# Fitting a helical minibinder to a histidine kinase

The site on this histidine kinase from a Planctomycetota bacterium poses a problem of mixed chemistry. Its leucines, valine and isoleucine lie among glutamates, lysines and arginines, so a binder has to cover nonpolar surface while accommodating charges of both signs. The starting design was a 63-residue minibinder that met the site with two helices and a short acidic tail.

Target sequence: MIRVSHIIANRARPFILDATMSIAEASRFLRKHHVGGAPVTADGRLVGFCSERDIVYRLVGDGRDPDKTVVAEIMSTNVITASPGETALECEDKMREAHVRHLPILEDGEVVACISLRNVLKSELAEYKLEVDCLTDYIRGA

Starting binder: DEARRRRRDERIFSIARIIRKFIKRLRRLAANGGSPDDIIEAIEMLRALYELFEEEFDADDDD

The two are predicted to dock like this:
């Protein structure tokens, strides 16, 4: 049973966007840090989530100026979140049902991390793989 | 293209569910004294499924 606290234990600070940041700045930020999206805060509180996909579809599709459009104008505001005490399986269920690939992690109202579907699934299955490898070694050479 | 992404996501979730079912089967075989050949066969199937799982993620955005 893998918990979110285990998944994020060795992570640096999460990559977070400010709601007033321009889309041009946000796009460079996401590319620089190699992330497909980031939580958005205002006054230290989570207010949304902005992904590269949101930028492409809402900026390009609506013909908006990336220097004059801010993150708050295109971000998703119905953000599904999790806490450090939740399990990887619970987070996977949330992402599957909500059709999202990222979950901001909240602790006492603050964003302390952001985990991806890849992080969650790989962490959960990696523990099973370790168990499998131990059984293989036991059967073949114990 | 949204539909294509959703179908890939559903494949990823399906592969993960199948892996979990094989893990449960493997645990039952080990607990009930299943033959070493049956256990090894399940392990090899799991390895193949893990490779398929990784290929689906490599063909999609990482984070």
């Amino acid at each position: 049973m893998i918990r979110v606290s285990h998944i994020i234990a060795n992570r640096a600070r999460p990559f977070i966007l400010d709601a007033t940041m321009s889309i041009a700045e946000a796009s460079r930020f996401l590319r620089k840090h190699h992330v497909g999206g980031a939580p958005v805060t205002a006054d230290g509180r989570l207010v949304g989530f902005c992904s590269e996909r949101d930028i492409v579809y809402r900026l390009v599709g609506d013909g908006r100026d990336p220097d004059k459009t801010v993150v708050a104008e295109i971000m998703s505001t119905n953000v599904i979140t999790a806490s450090p005490g939740e399990t990887a399986l619970e987070c996977e269920d949330k992402m599957r049902e909500a059709h999202v690939r990222h979950l901001p992690i909240l602790e006492d109202g603050e964003v302390v991390a952001c985990i991806s579907l890849r992080n969650v699934l790989k962490s959960e299955l990696a523990e099973y793989k370790l168990e499998v490898d131990c059984l293989t070694d036991y059967i073949r050479g114990a | 293209d949204e539909a294509r992404r959703r179908r890939r996501d559903e494949r990823i979730f399906s592969i993960a569910r199948i892996i979990r079912k094989f893990i449960k089967r493997l645990r039952r075989l080990a607990a009930n004294g299943g033959s070493p050949d049956d256990i090894i066969e399940a392990i090899e199937m799991l390895r193949a499924l893990y490779e398929l799982f990784e290929e689906e993620f490599d063909a999609d955005d990482d984070d």

All structures and binding outcomes here were computed with a model, and none was measured. Each mutant carried one substitution in the binder and was compared with the reference, the best design up to that point.

## The start of helix 2

In the starting design, the binder's Ile40 rested against the target's Ile139, and the first mutant made the substitution Ile40→Phe. Predicted binding was essentially unchanged. The ring only grazed the target's Ile139 and Arg140, which suggests that this edge of the site offered little extra surface for a larger side chain to cover. The starting design remained the reference.

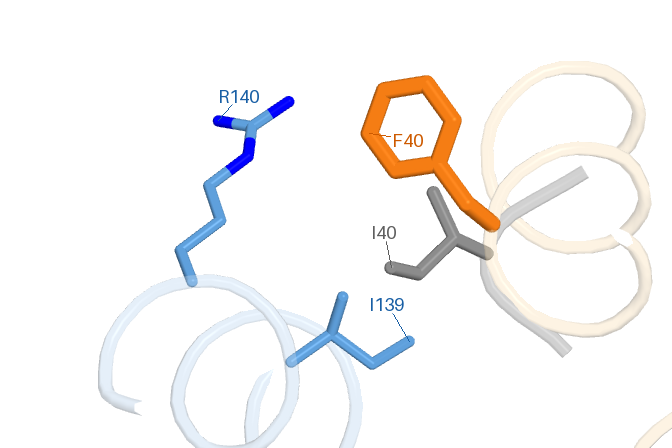
Ile40→Phe beside the target's Ile139 and Arg140, with the old side chain in gray, the new one in orange and target residues in blue. In every panel, a dashed line is a polar contact in that particular model; the discussion ignores those that don't recur across predictions.

Glu44→Gly, one turn along, removed a binder side chain that had no consistent partner on the target. This mutant scored about level with the reference and was not kept. The model could not place the glycine confidently, so the result says little beyond hinting that the glutamate was dispensable.

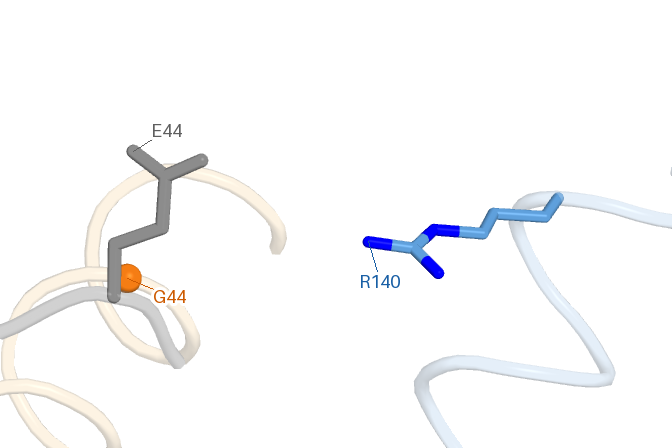
Glu44→Gly, shown with the target's Arg140.

## The middle of helix 1

The binder's Arg20 formed salt bridges with the target's Glu92 and Glu124 and lay against its Tyr128. With Arg20→Tyr, the modelled interaction got weaker. No reliable pose emerged for the tyrosine, but a neutral ring cannot replace a positive charge between two carboxylates, and that loss was the likely cost.

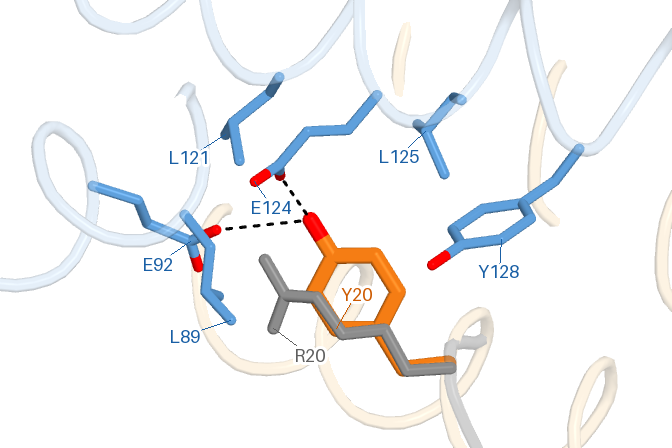
Arg20→Tyr among the target's Glu92, Glu124 and Tyr128.

Ile12→Lys changed a binder residue that had only brushed the target's Leu121. Predicted binding improved, and this mutant became the reference. The new lysine sat near the target's Arg101, a pairing of like charges that does not itself explain a gain. Elsewhere, however, Asp62 in the binder's tail gained packing and a salt bridge with that arginine. The benefit may have been indirect, or a flexible, polar side chain may simply have suited this partly exposed position.

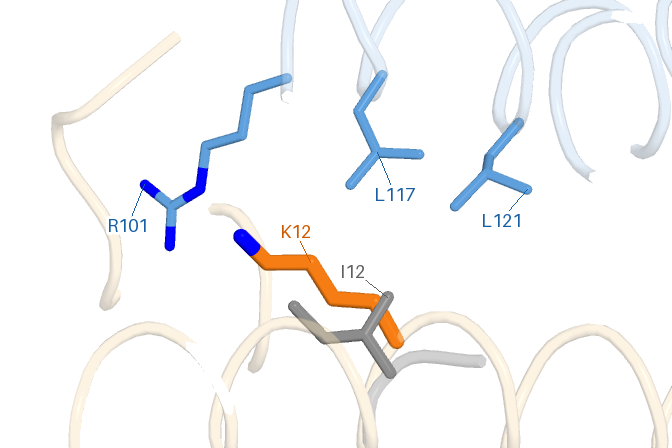
Ile12→Lys with the target's Arg101, Leu117 and Leu121.

Arg20→Tyr was then tried with Lys12 in place, the binder's arginine still bridging the target's Glu92 and Glu124 and touching Tyr128. The mutant scored below the new reference. This time the tyrosine had a defined position against the target's Tyr128, but both salt bridges were gone. Contact with the ring was apparently a poor exchange for pairing with the two acids.

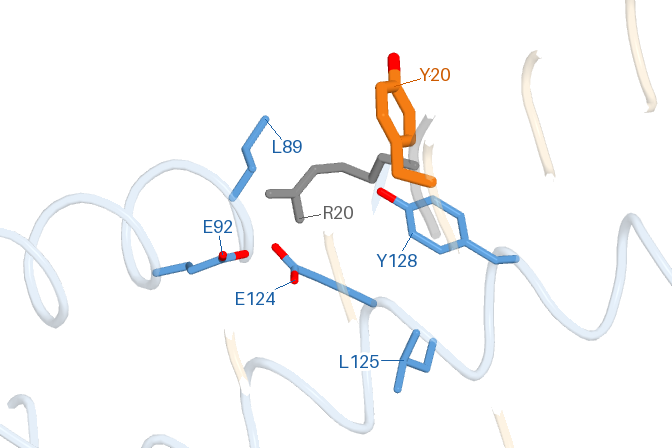
Arg20→Tyr in the Lys12 background, near the target's Glu92, Glu124 and Tyr128.

## Along the target's long helix

On helix 2, the binder's Phe53 lay across the target's Leu121, Lys122 and Leu125. Phe53→Leu was predicted to strengthen binding and was carried forward alongside Lys12. The leucine made only glancing contact with the target's Leu125, and the binder's Asp62 stopped packing against the target's Arg101, so the contacts do not account for the improvement. Possibly the smaller side chain let the helices settle together more comfortably.

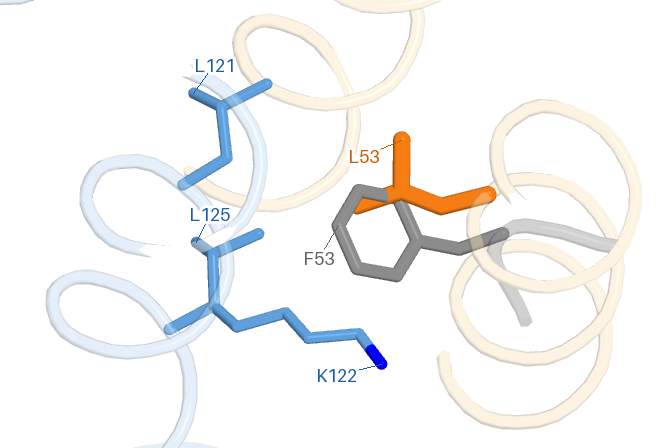
Phe53→Leu facing the target's Leu121, Lys122 and Leu125.

Ile23→Leu altered the branching of a binder side chain that leaned on the target's Tyr128. The modelled interaction stayed much the same, and Ile23 was retained. Leucine met the same ring, so either aliphatic shape seemed adequate. The binder's Tyr50 also lost its hydrogen bonds to the backbone of the target's Leu125 and Lys129, with no evident net penalty.

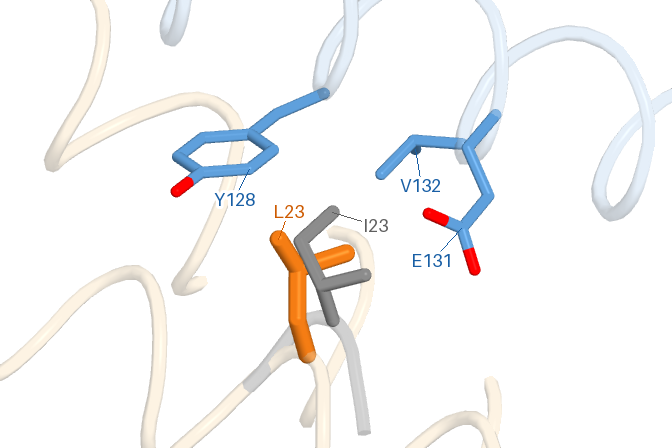
Ile23→Leu with the target's Tyr128, Glu131 and Val132.

## The binder's termini and the patch around Arg101

The binder's Arg5 packed against the target's Arg53 and Arg101, despite their shared charge, and hydrogen-bonded to the backbone of the target's His99. Arg5→Trp reduced predicted binding. Tryptophan still touched both arginines and added packing and a hydrogen bond with the target's Tyr57, but the bond to His99 disappeared. That backbone bond may have mattered more than relieving the repulsion. Arginines can also stack their flat guanidinium groups, so their proximity need not be harmful.

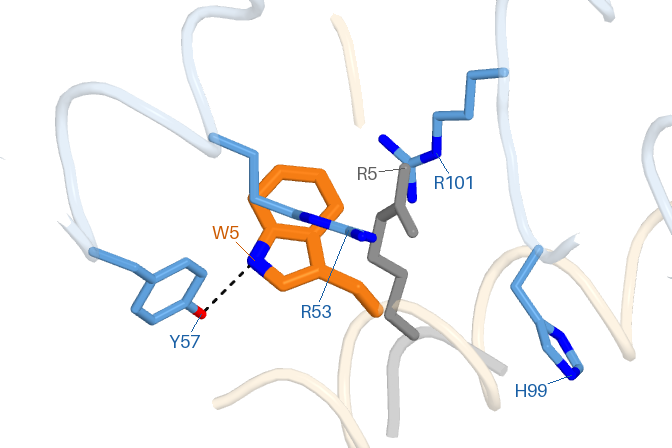
Arg5→Trp among the target's Arg53, Tyr57, His99 and Arg101.

At the other terminus, Asp63→Pro replaced a binder residue that shared a backbone hydrogen bond with the target's Gly36. The prediction hardly moved, and the reference stood. Proline, which has no backbone NH to donate, kept only a faint contact with Gly36. A single bond at the tip of a presumably mobile tail seems to have been worth little.

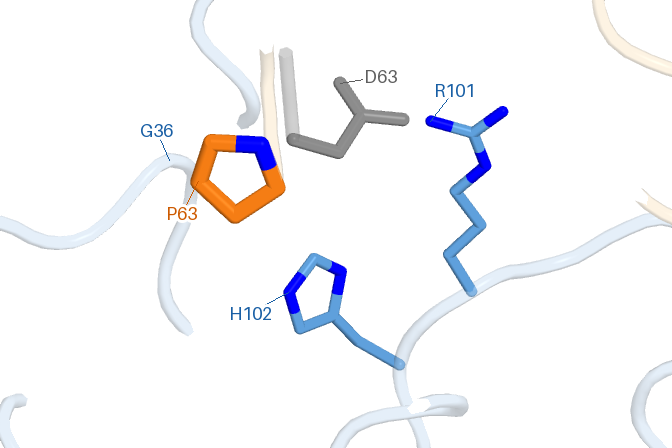
Asp63→Pro near the target's Gly36, Arg101 and His102.

## The first turns of helix 1

The binder's Phe13 nestled among the target's Glu92, Met95, Arg96 and Leu117. After Phe13→Glu, the modelled interaction got much weaker. The glutamate's position was uncertain, so any explanation rests on chemistry alone. The substitution removed a broad nonpolar face and probably brought a negative charge close to the target's Glu92.

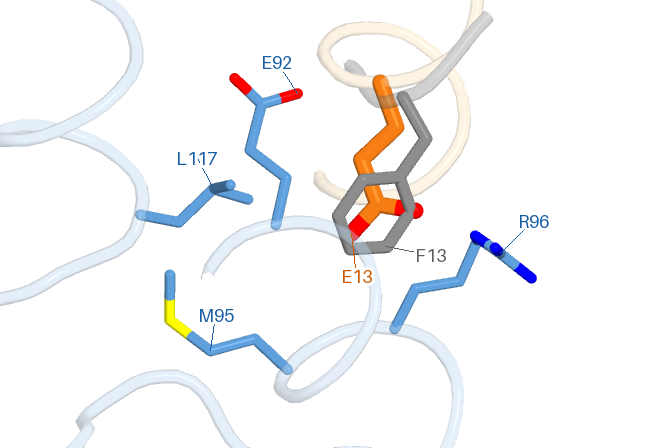
Phe13→Glu with the target's Glu92, Met95, Arg96 and Leu117.

Arg6→Asn shortened a binder side chain that rested on the target's His99. Predicted binding was about the same, so the substitution was set aside. Asparagine scarcely reached the histidine, and the binder's Arg5 lost its packing on the target's Arg53, while the distant binder residue Glu44 gained a salt bridge with the target's Arg140. Packing on His99 appeared to be a minor contribution, although these shifts could have offset one another.

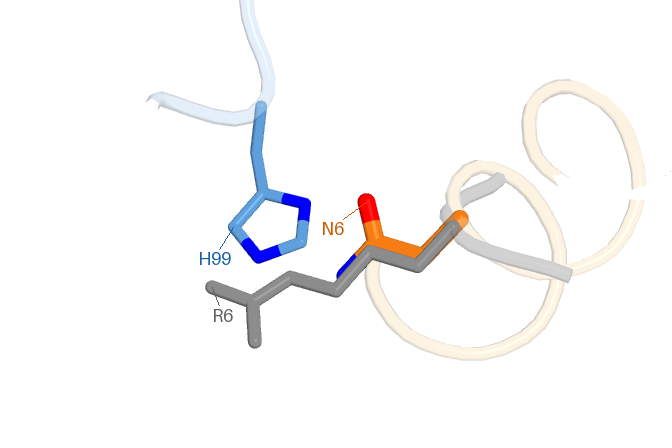
Arg6→Asn beside the target's His99.

Arg5→Gly removed the binder side chain that lay against the target's Arg53 and Arg101 and reached the backbone of His99. It was predicted to weaken binding. The glycine made only a backbone hydrogen bond to the target's Arg101, and the binder's Glu2 lost its salt bridge to the target's Arg53. Glycine may also have loosened the helix, but the loss it shared with tryptophan was the bond to His99, which supports a useful role for that contact.

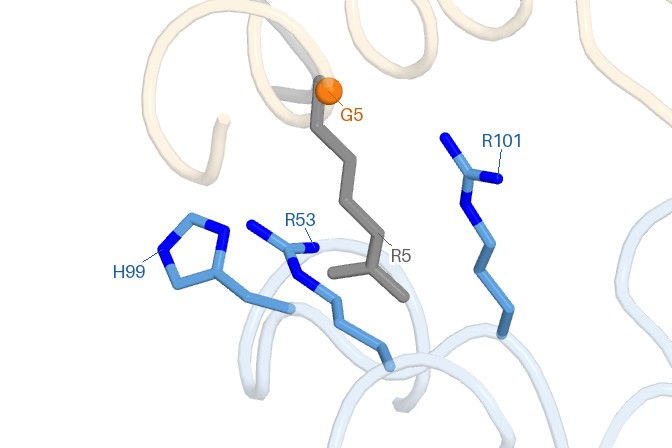
Arg5→Gly with the target's Arg53, His99 and Arg101.

The binder's Lys12 had only one notable neighbour on the target, the similarly charged Arg101. The Lys12→Phe mutant scored far below the reference. Its ring packed on the target's Leu117, while the binder's Arg8 came close to the target's Arg101. These contacts do not readily explain so large a drop. Since both isoleucine and phenylalanine fared worse than lysine, the position may disfavor bulky nonpolar groups, perhaps because they disturb the seating of helix 1.

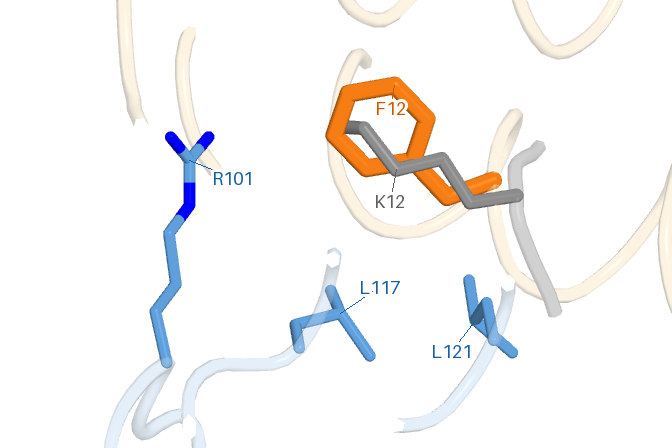
Lys12→Phe with the target's Arg101, Leu117 and Leu121.

## The inner face of helix 2

The binder's Tyr50 packed on the target's Leu125 and Lys129 and hydrogen-bonded to the backbone of both. Tyr50→Phe, which removes just the hydroxyl, greatly improved predicted binding, and the reference now carried Lys12, Phe50 and Leu53. The ring contacted the target's Tyr128 and Val132 as well as Leu125 and Lys129.

Neighbouring binder residues adjusted too. Ile19 moved from the target's Leu125 to Tyr128, Arg47 gained packing on the target's Val132 and Glu54 on its Leu125, and Ile43 lost touch with the target's Thr136. A helical backbone already has its own hydrogen-bond partners, so the hydroxyl probably earned little for the cost of burying it, and may have kept the ring from settling fully.

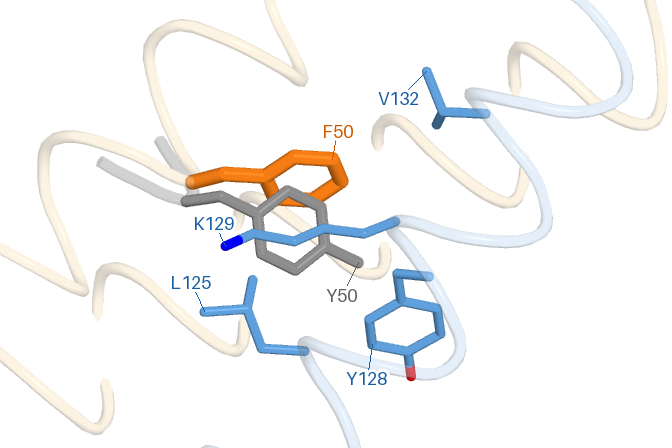
Tyr50→Phe against the target's Leu125, Tyr128, Lys129 and Val132.

Two turns along, the binder's Phe57 covered the target's Arg118, Leu121 and Lys122, and its backbone hydrogen-bonded to Arg118. Phe57→Asn left the modelled interaction roughly as strong and was not adopted. Asparagine still touched the target's Arg118 and Leu121 and bonded to the backbone of Arg118. The binder's Lys12 gained packing on Leu121, while its Glu54 lost contact with the target's Lys122 and Leu125. A ring seemed optional at this partly polar spot.

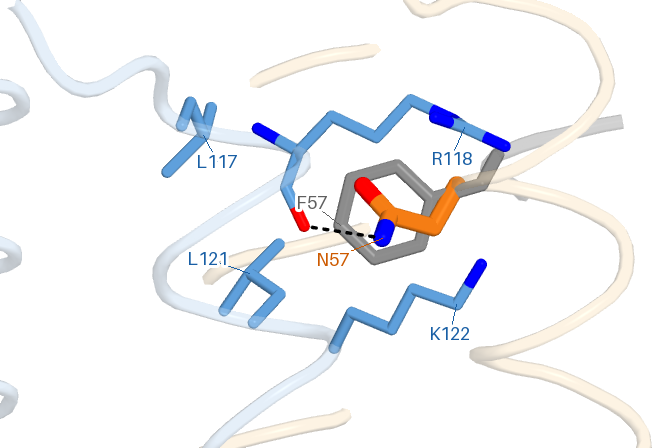
Phe57→Asn with the target's Arg118, Leu121 and Lys122.

## The face of helix 1

In this reference, the binder's Phe13 was seated on the target's Glu92, Arg96 and Leu117. Phe13→Met reduced predicted binding. Methionine reached the same residues, but nearby the binder's Arg6 came off the target's His99, and its Arg5 and Lys12 drew away from the target's arginines. Taken with the glutamate result, this suggests that nonpolar character helped but was not sufficient, and that a rigid, flat ring held the helix in place better.

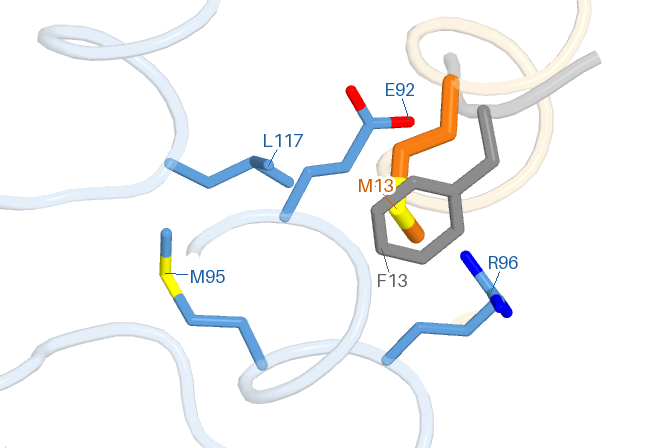
Phe13→Met among the target's Glu92, Met95, Arg96 and Leu117.

Glu2→Gln neutralized a binder residue that formed a salt bridge with the target's Arg53. The mutant scored on a par with the reference, which kept its glutamate. Glutamine hydrogen-bonded to the same arginine and packed against it. At this peripheral position, a neutral polar partner apparently served as well as a charged one.

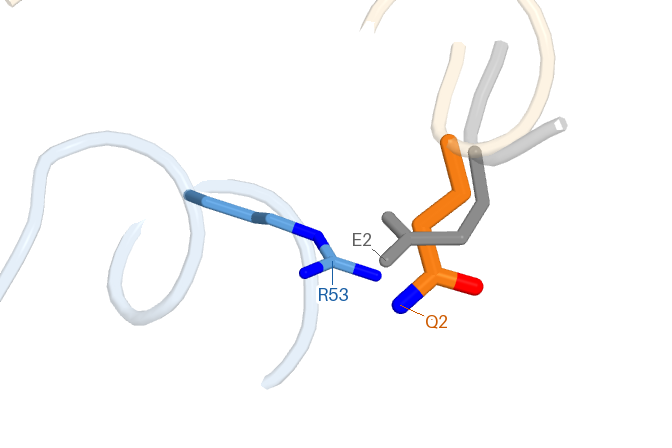
Glu2→Gln beside the target's Arg53.

## The rim near Val132

The binder's Ile43 touched the target's Val132 and Leu135. With Ile43→Lys, predicted binding showed no clear change, and the isoleucine stayed. Lysine packed on the target's Val132 and Thr136, presumably through its methylene groups. The binder's Arg47 lost its contacts with the target's Val132, Asp133 and Thr136, whereas the binder's Leu26 reached Val132 and Thr136 and its Asp63 paired with the target's Arg101. The gains and losses may have roughly cancelled.

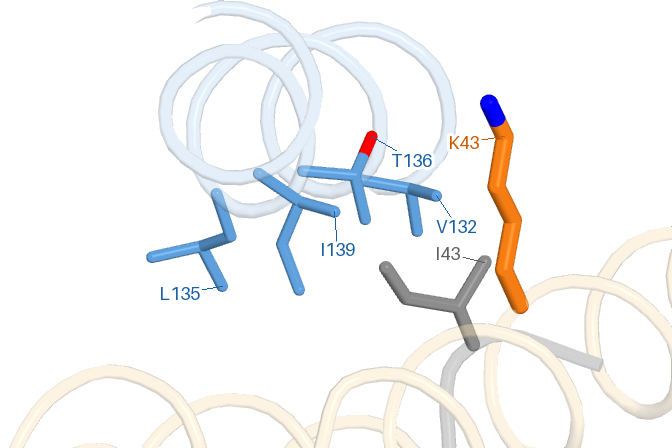
Ile43→Lys with the target's Val132, Leu135, Thr136 and Ile139.

## What the target favors

The best design overall combined Ile12→Lys, Phe53→Leu and Tyr50→Phe. It scored far above the starting design, and its interface was modelled with confidence.

Final binder: DEARRRRRDERKFSIARIIRKFIKRLRRLAANGGSPDDIIEAIEMLRALFELLEEEFDADDDD

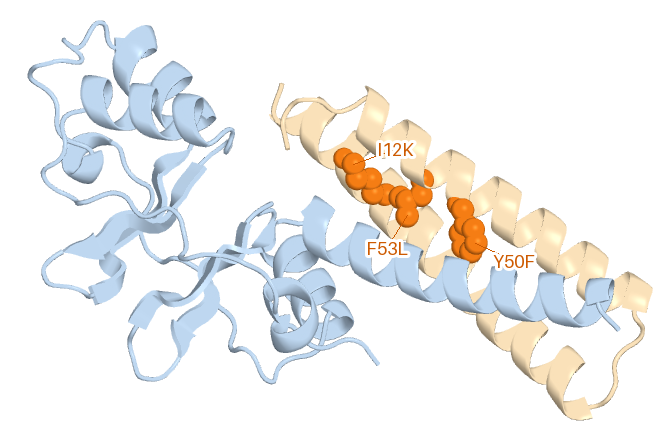
The final complex, with the target in pale blue, the binder in pale orange and the side chains that differ from the start as orange spheres.

The predictions favored aromatic rings at two binder positions: Phe13 against the target's Glu92, Arg96 and Leu117, and Phe50, with no hydroxyl, against its Leu125, Tyr128, Lys129 and Val132. They also favored binder Arg20 between the target's Glu92 and Glu124, and binder Arg5 beside the target's Arg53, His99 and Arg101. Lysine at binder position 12 and leucine at 53 were preferred for less certain reasons. Binder positions 2, 6, 23, 40, 43, 44, 57 and 63 each tolerated the one alternative tried.

By these predictions, a binder should avoid an acid or a flexible substitute for the ring at 13, a bulky nonpolar group at 12, a buried hydroxyl at 50, and loss of the arginine at 5 or 20. Removing a nearby like charge or adding contacts did not reliably improve predicted binding.